The target is a DUF3047 domain-containing protein from Rhodobacterales.

Target sequence: MRIVLSAALAALTCLSAPAAWSAPVSFDESWKHQRFSLFSRNEYARRGGALDVASDGAVSLLYRELPQSAWRASGASWSWQVSQSVPPTDLARKGGDDRNLALYFVFLPEAEAERVAGSRVTELLSNDAVRVLVYVWGGEHARGAVLDSPYLGARGKTVVLRGAGTGEARESVDLAADYARAFGGQATSLVGLAVSGDSDDTDSAIRARIMGLQVR

Starting binder sequence: NLYRKLFEEIKDYFLELADEYEDKDDEFKEIMKIFGELEELYFKDDPDDDDEFEKKFKEFLEKLEKFAEKKKDDNDAAKKALEQVKIVKDKIKQ

Modelled complex:
């Protein structure tokens, strides 16, 4: 009788453990294209579970807002592959920082996020309160390097996950820990995501795919 | 400079419109040429170019307005661009 009760208690504590919250992020028409100049754009093919990226001497951004249910996300995971890569570059150098893929995590304090809801991504990125973690496949730096963003200043940090080259990888990141290391303090609301590929400085080409994006 | 600031306020509206028309419309390609010249002057950021920038910007606005009027009922980006042109023109009058 006492042994059965102890086993029931252990089973109950196992059954009462909450499942980790997680949400898939579909690559659908909620992702809006943003170019930064007239004669430079990437091709983005939205496949739902995947995003195909082709860049030919170009740079542009694909951005989406996240619903408030995702604003407290503290982690993310995805897979990505690169079949054609730009050469290694110095990711801290403005105008010389080509990289195959960058995945942007855009944070704003909750009150500010509510105030500026629906703004263009270029307006959000120029907001003094914005903080951006940029996870990169590209550059000449080692995995784990944390670099100043040449374009965002103190508002953005680049986190290198893969150096320039082809291949495939699965990523899992602790956004809360990376935010604290990059900016200090607790992460604010995760209000949006962006993807880019940059091949315009090296006049080169990218062929890549992002798959299975989830925030948690 | 007023006109460089106003260029900043309209450029994303034009770039969105370019995603729709850049390969399809000869009138739009002419406007793209003027916009490209404005981008070059904007990036150079030389005060000696301020008069040239103003002249090209006004030409750009006039042509963009005419194009967007033709397309506003067919395309939401054209409608938004037209609304922004009117806002920018009002600021020039002030």
């Amino acid at each position: 009788m006492r042994i059965v009760l102890s086993a029931a208690l252990a089973a109950l504590t196992c059954l009462s453990a909450p499942a980790a919250w997680s949400a898939p992020v579909s690559f659908d028409e909620s992702w809006k294209h943003q170019r930064f100049s007239l004669f430079s754009r990437n091709e983005y093919a939205r496949r739902g579970g995947a995003l195909d990226v082709a860049s030919d001497g170009a740079v542009s951004l694909l951005y989406r807002e996240l619903p408030q249910s995702a604003w407290r996300a503290s982690g993310a995971s995805w897979s990505w592959q690169v079949s054609q890569s730009v050469p290694p570059t110095d990711l801290a150098r403005k105008g010389g920082d080509d990289r195959n893929l960058a995945l942007y995590f855009v944070f704003l304090p909750e009150a500010e996020a509510e105030r500026v809801a629906g703004s263009r991504v270029t307006e959000l990125l120029s907001n003094d309160a914005v903080r951006v973690l940029v996870y990169v496949w590209g550059g000449e730096h080692a995995r784990g390097a944390v670099l100043d963003s040449p374009y965002l200043g103190a508002r953005g940090k680049t986190v290198v996950l893969r150096g320039a080259g082809t291949g495939e990888a699965r990523e899992s990141v602790d956004l809360a820990a990376d935010y604290a290391r990059a900016f200090g303090g607790q992460a604010t609301s995760l209000v949006g995501l962006a993807v880019s590929g940059d091949s315009d400085d090296t006049d080169s080409a990218i062929r890549a795919r992002i798959m299975g994006l989830q925030v948690r | 400079n007023l006109y460089r600031k106003l260029f900043e306020e309209i450029k994303d509206y034009f770039l969105e419109l370019a995603d729709e028309y850049e390969d399809k419309d000869d009138e739009f390609k002419e406007i793209m040429k003027i916009f490209g010249e404005l981008e070059e002057l904007y990036f150079k950021d030389d005060p000696d170019d301020d008069d040239e920038f103003e002249k090209k910007f006004k030409e750009f606005l006039e042509k963009l307005e005419k194009f967007a009027e033709k397309k506003k009922d067919d395309n939401d980006a054209a409608k938004k661009a037209l609304e922004q042109v009117k806002i920018v023109k009002d600021k020039i009058k002030q």

All structures and binding effects here are model predictions, so experiments might show something different.

The binder's E20, on helix 1, has no steady contact with the target. Can you order E20I without worrying about losing binding? Yes, binding is predicted to improve, and this mutant becomes the parent. The isoleucine makes no steady contact either, so the interface does not explain the gain.

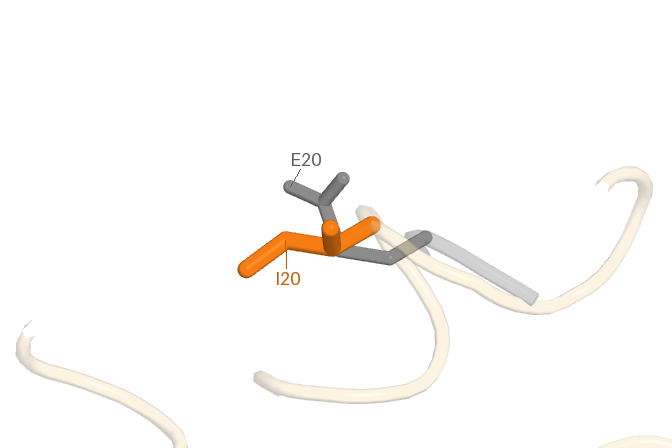
The E20I site, with no target residue near enough to draw; in these close-ups the old side chain is gray, the new one orange and target residues blue. Only one of the repeated predictions is pictured each time, with dashes for its possible hydrogen bonds; the description keeps to bonds found in a majority of the models.

On helix 2, the binder's E39 rests against the target's S37 and L38 and hydrogen-bonds to the L38 backbone. Which way does affinity move with E39L? Sharply downward, the model predicts. The mutant cannot be placed on the target with confidence. Leucine has no polar group for that hydrogen bond, which probably helps hold the target's loop against the binder.

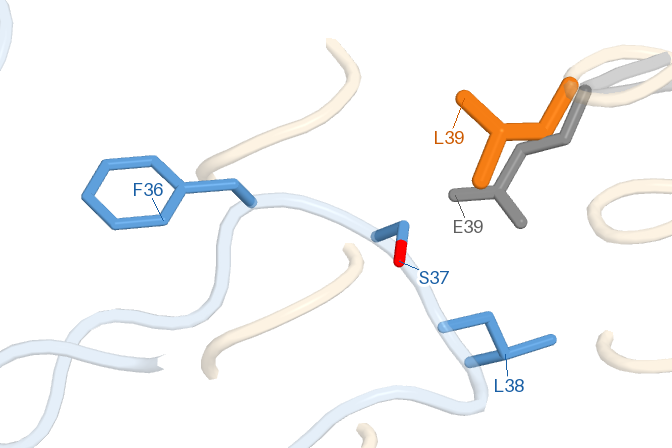
E39L, overlaid on the parent's pose, beside target residues F36, S37 and L38.

The binder's D12, on helix 1, hydrogen-bonds to the target's Q34 and T122 and lies against T122. Would D12M help or hurt the interaction? It is predicted to hurt. Methionine leans on the target's F36 instead, and the binder's K11 gains a hydrogen bond to the F36 backbone. These additions apparently do not repay the loss of aspartate's bonds, which link the binder to both a strand and a helix of the target.

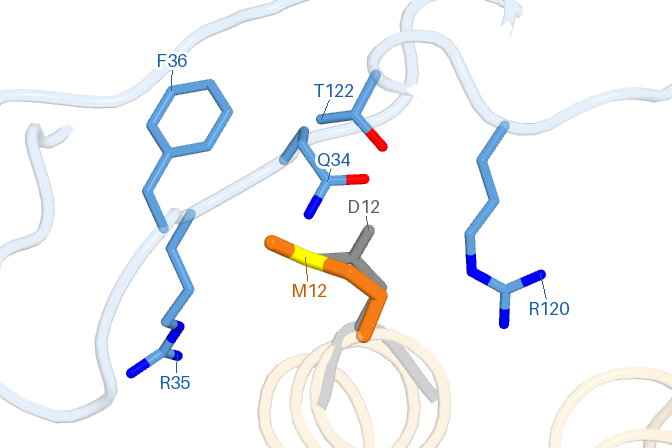
D12M among target residues Q34, R35, F36, R120 and T122.

The binder's G36, on helix 2, only grazes the target's L38 and F39. Suppose someone claims that G36A binds better than the parent. Would you agree? The prediction does, and G36A joins E20I in the parent. Alanine's methyl group settles against the target's F39, probably filling a small hydrophobic gap. Alanine also favors a helix more than glycine does, which may contribute.

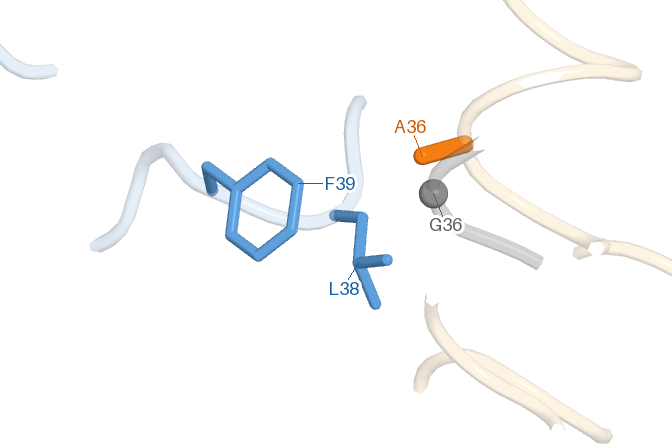
G36A next to target residues L38 and F39.

In this parent, the binder's D12 still bonds to the target's Q34 and T122, and it touches R120 as well as T122. Is it true or false that D12S would cost some binding? True, and the predicted loss is large. Serine forms hydrogen bonds with the target's R120, and the binder's Y13 gains one to the target's E123, but the bonds to Q34 and T122 disappear. Methionine loses that same pair, which suggests that aspartate's particular partners matter more than simply having hydrogen bonds nearby.

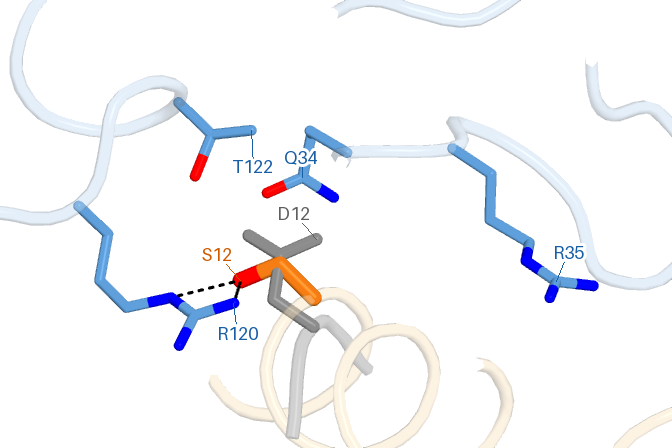
D12S with target residues Q34, R35, R120 and T122.

Farther along helix 1, the binder's E22 forms salt bridges with the target's R35 and R41. Can you order E22M and expect to keep the parent's binding? No, predicted binding falls steeply. Methionine lies against the target's L38 and F39, while the binder's A36 loses its contact with F39. The new hydrophobic contact seems a poor exchange for a negative charge that pairs with two arginines.

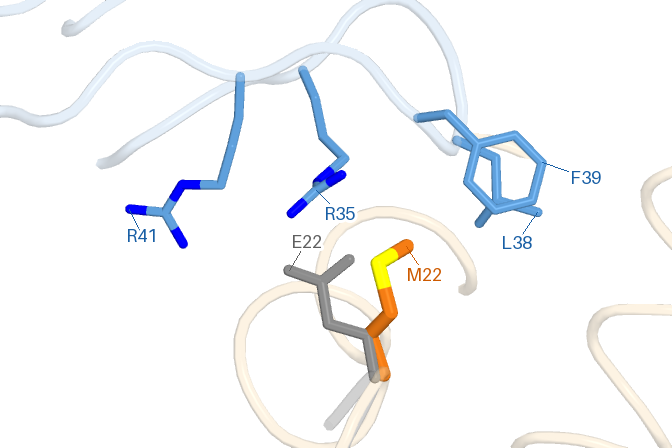
E22M near target residues R35, L38, F39 and R41.

The binder's D19, one helical turn from E22, also forms salt bridges with the target's R35 and R41, and it both touches and hydrogen-bonds to the target's H33. In which direction does D19Y send affinity? Far downward, according to the prediction. No reliable bound arrangement emerges. Tyrosine is neutral and much bulkier than aspartate, so lost charge, crowding or both could be responsible.

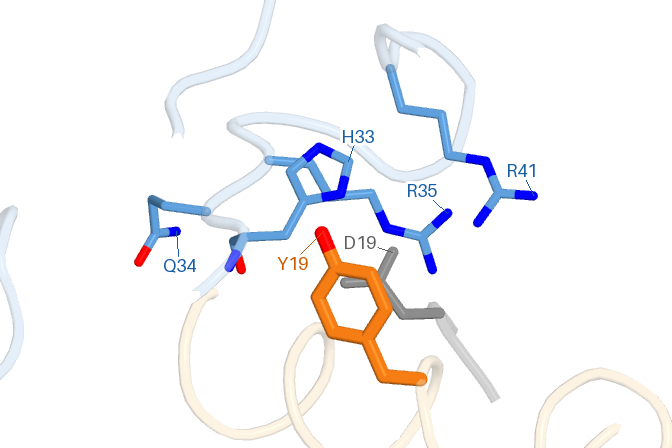
D19Y with target residues H33, Q34, R35 and R41.

On helix 2, the binder's M32 sits against the target's L38 and F39. Does M32E help or hurt? It hurts predicted binding. Glutamate keeps the contact with L38 but not the one with F39. These two target side chains are hydrophobic and offer nothing to pair with a charge, so flexible, nonpolar methionine probably suits them better. An acid is evidently not welcome everywhere on this arginine-bearing loop.

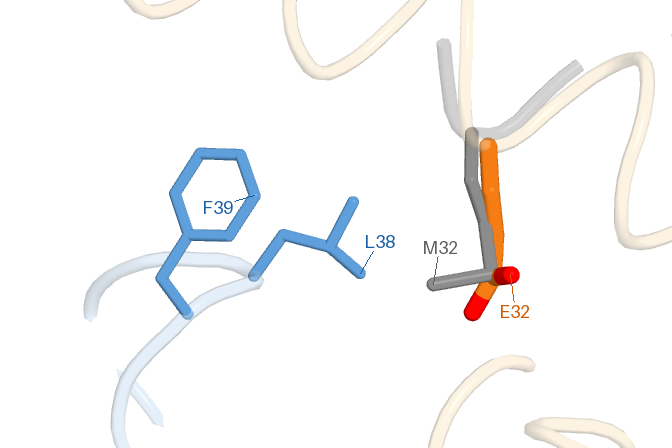
M32E beside target residues L38 and F39.

Return to the binder's E22 and its salt bridges with the target's R35 and R41. Would you accept the claim that E22K is a better binder than the parent? The model disagrees, predicting far weaker binding. It finds no convincing way to dock the mutant. Lysine would face two arginines with a positive charge of its own. Since neutral methionine also fares badly, the likely requirement here is a negative charge.

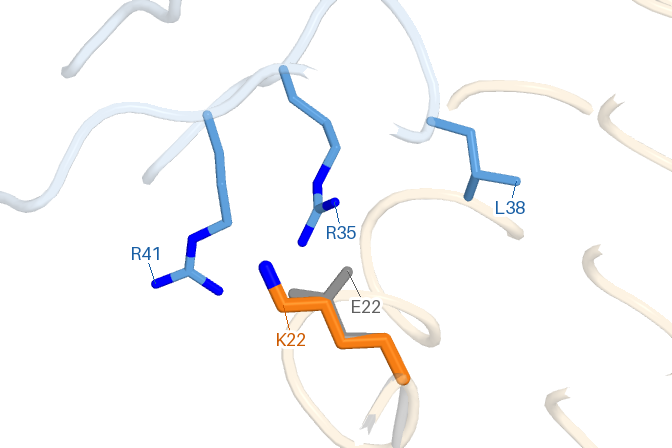
E22K, overlaid on the parent's pose, near target residues R35, L38 and R41.

The binder's A36 rests its methyl group on the target's F39. True or false, would A36I give up some binding? True, binding is predicted to weaken. Isoleucine reaches both L38 and F39 on the target, but the binder's E39 loses its contact with the target's S37 and its hydrogen bond to the L38 backbone. The larger, branched side chain probably nudges the loop out of place. Alanine beats both glycine and isoleucine, so the available space appears small.

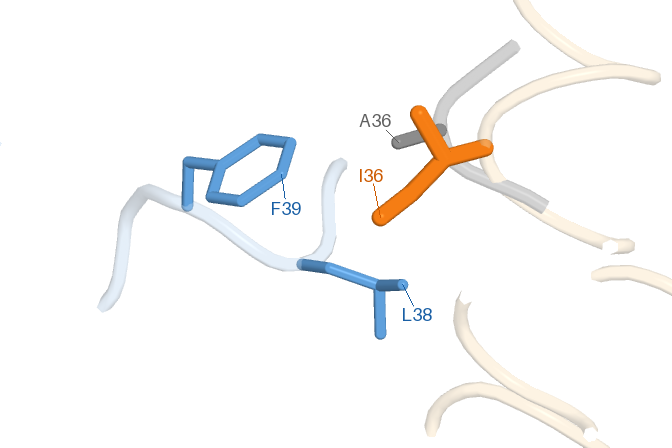
A36I against target residues L38 and F39.

Consider again the binder's D19, which engages the target's H33, R35 and R41. Is D19S safe to order if you want to preserve binding? No, binding is expected to drop greatly. The model cannot settle on a trustworthy complex. Serine is small, so crowding is an unlikely cause. What it shares with tyrosine is the lack of a carboxylate, pointing to that charged group as the thing this site needs.

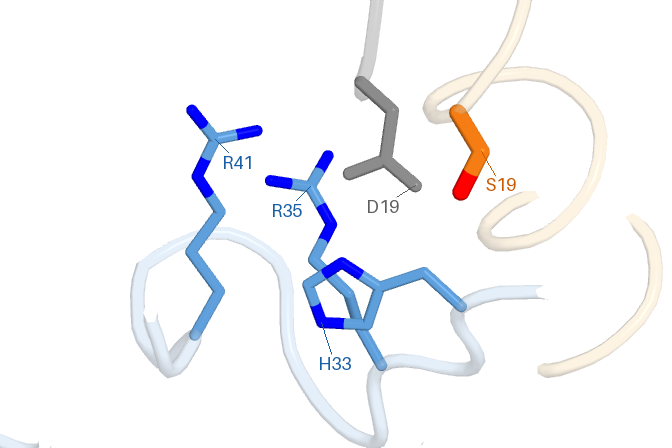
D19S with target residues H33, R35 and R41.

The binder's F14, on helix 1, makes only glancing contact with the target's L38. Where does affinity go with F14H? In the prediction, a long way down. Histidine brushes L38 just as lightly, so the contacts do not account for the loss. One possibility is that phenylalanine supports the binder's own hydrophobic core, a job that a more polar ring would do less well.

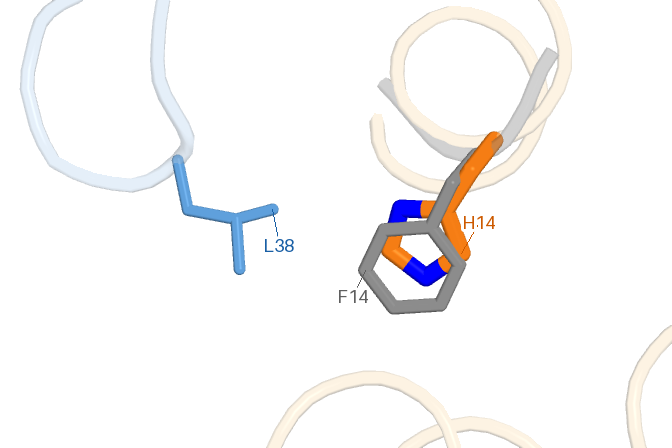
F14H near the target's L38.

The binder's K70 is on helix 3 and has no lasting contact with the target. Would K70R help or hurt? Neither, really: predicted binding is about the same, and the parent keeps its lysine. Arginine does not engage the target either. Swapping one long, positive side chain for another away from the interface presumably changes little that the target encounters.

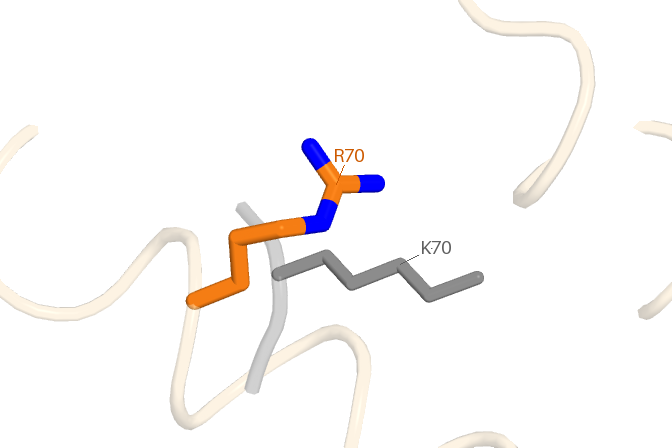
The K70R site, with no target residue close enough to be shown.

On helix 1, the binder's L15 lies along the target's loop residues R35, F36, S37 and L38. Would you agree that L15Y binds better than the parent? The prediction agrees, by a wide margin, and L15Y is carried forward with E20I and G36A. Tyrosine keeps all those contacts and adds a hydrogen bond to the backbone of the target's F36, while the binder's F43 comes to rest against the target's S37. The likely advantage is a broad ring for the loop to lie on, combined with a hydroxyl that can secure its backbone.

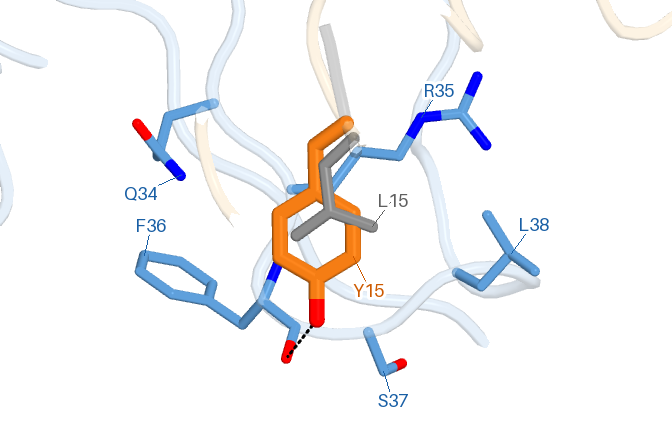
L15Y alongside target residues Q34, R35, F36, S37 and L38.

Next door, the binder's E16 forms a salt bridge with the target's R120. Is it true that E16D would sacrifice some binding? No, predicted binding is about level, and the parent retains glutamate. The shorter aspartate still makes the salt bridge, suggesting that either acid can serve. The binder's K80, on helix 4, also no longer sits close to the like-charged R120, though this brings no clear benefit.

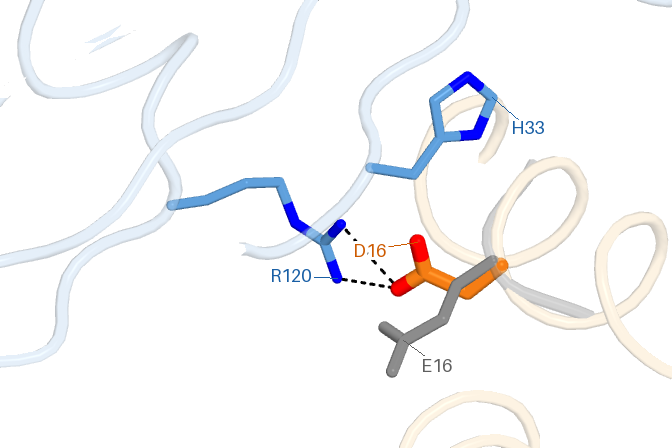
E16D with target residues H33 and R120.

The binder's Y15 now spans the target's R35 through L38 and hydrogen-bonds to the F36 backbone. Could you order Y15Q without fear of losing binding? No, a large drop is predicted. The mutant's position on the target becomes uncertain. Glutamine can form hydrogen bonds, but it lacks the hydrophobic surface of either leucine or tyrosine. That suggests nonpolar packing is the foundation here, with the hydrogen bond an addition to it.

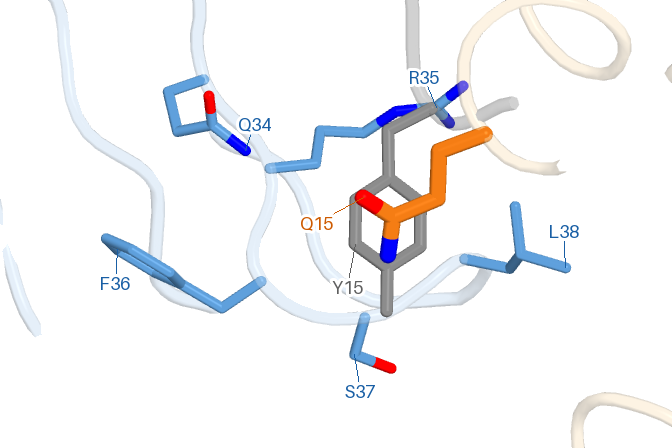
Y15Q beside target residues Q34, R35, F36, S37 and L38.

The binder's E39 still touches the target's S37 and L38 and bonds to the L38 backbone. Which way does E39I move affinity? Steeply downward, by the model's estimate. Isoleucine makes no steady target contact. The binder's A18 and D19 gain packing against the target's R35, but its D12 no longer lies against T122, its Y15 loses the bond to F36, and its F43 leaves S37. Taken with the leucine result, this suggests that glutamate's backbone hydrogen bond helps position the loop for several other contacts.

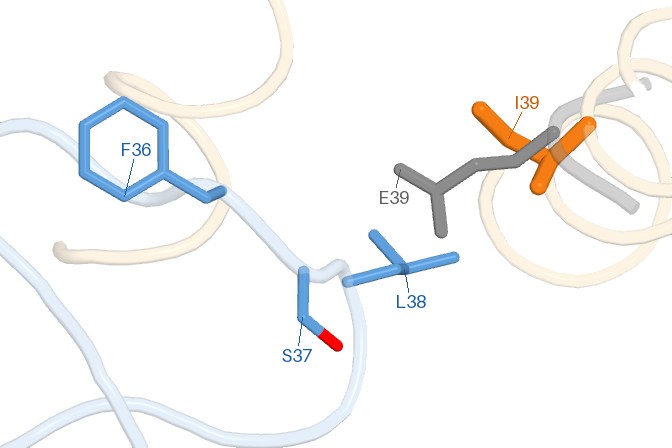
E39I near target residues F36, S37 and L38.

The best design overall is L15Y+E20I+G36A. It is predicted to bind far better than the starting design, and its interface is modelled with confidence.

Final binder sequence: NLYRKLFEEIKDYFYELADIYEDKDDEFKEIMKIFAELEELYFKDDPDDDDEFEKKFKEFLEKLEKFAEKKKDDNDAAKKALEQVKIVKDKIKQ

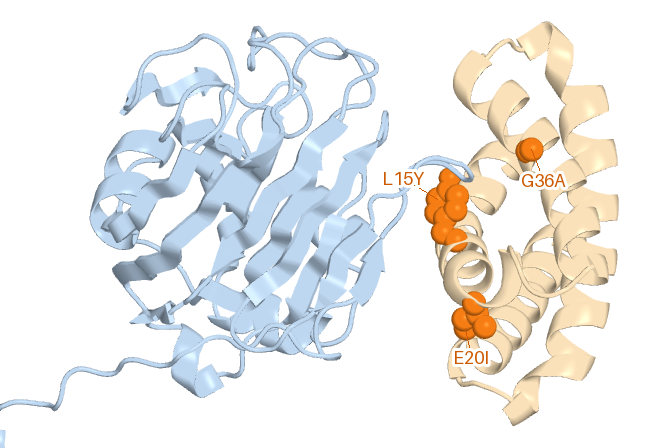
The whole final complex, with the target in pale blue, the binder in pale orange and the side chains that differ from the start as orange spheres.

The predictions favor a binder that uses helices 1 and 2 to hold the target's loop from R35 to R41, with hydrophobic contacts at the center and acids around them. At binder position 15 they favor tyrosine, which covers the loop and bonds to its backbone. Facing the target's L38 and F39, they favor nonpolar methionine at 32 and small alanine at 36. Phenylalanine at 14 and isoleucine at 20 are also preferred, for reasons the contacts leave open.

Among the binder's acids, the predictions favor keeping D19 and E22 for the target's R35 and R41, D12 for its Q34 and T122, and E39 for its L38 backbone. Either glutamate or aspartate at 16 can pair with the target's R120. They weigh against neutralizing the acids at 12, 19, 22 and 39, reversing the charge at 22, putting glutamine at 15 or a charge at 32, and crowding position 36. A new contact is not expected to pay off here when it costs the salt bridges or hydrogen bonds already holding the target.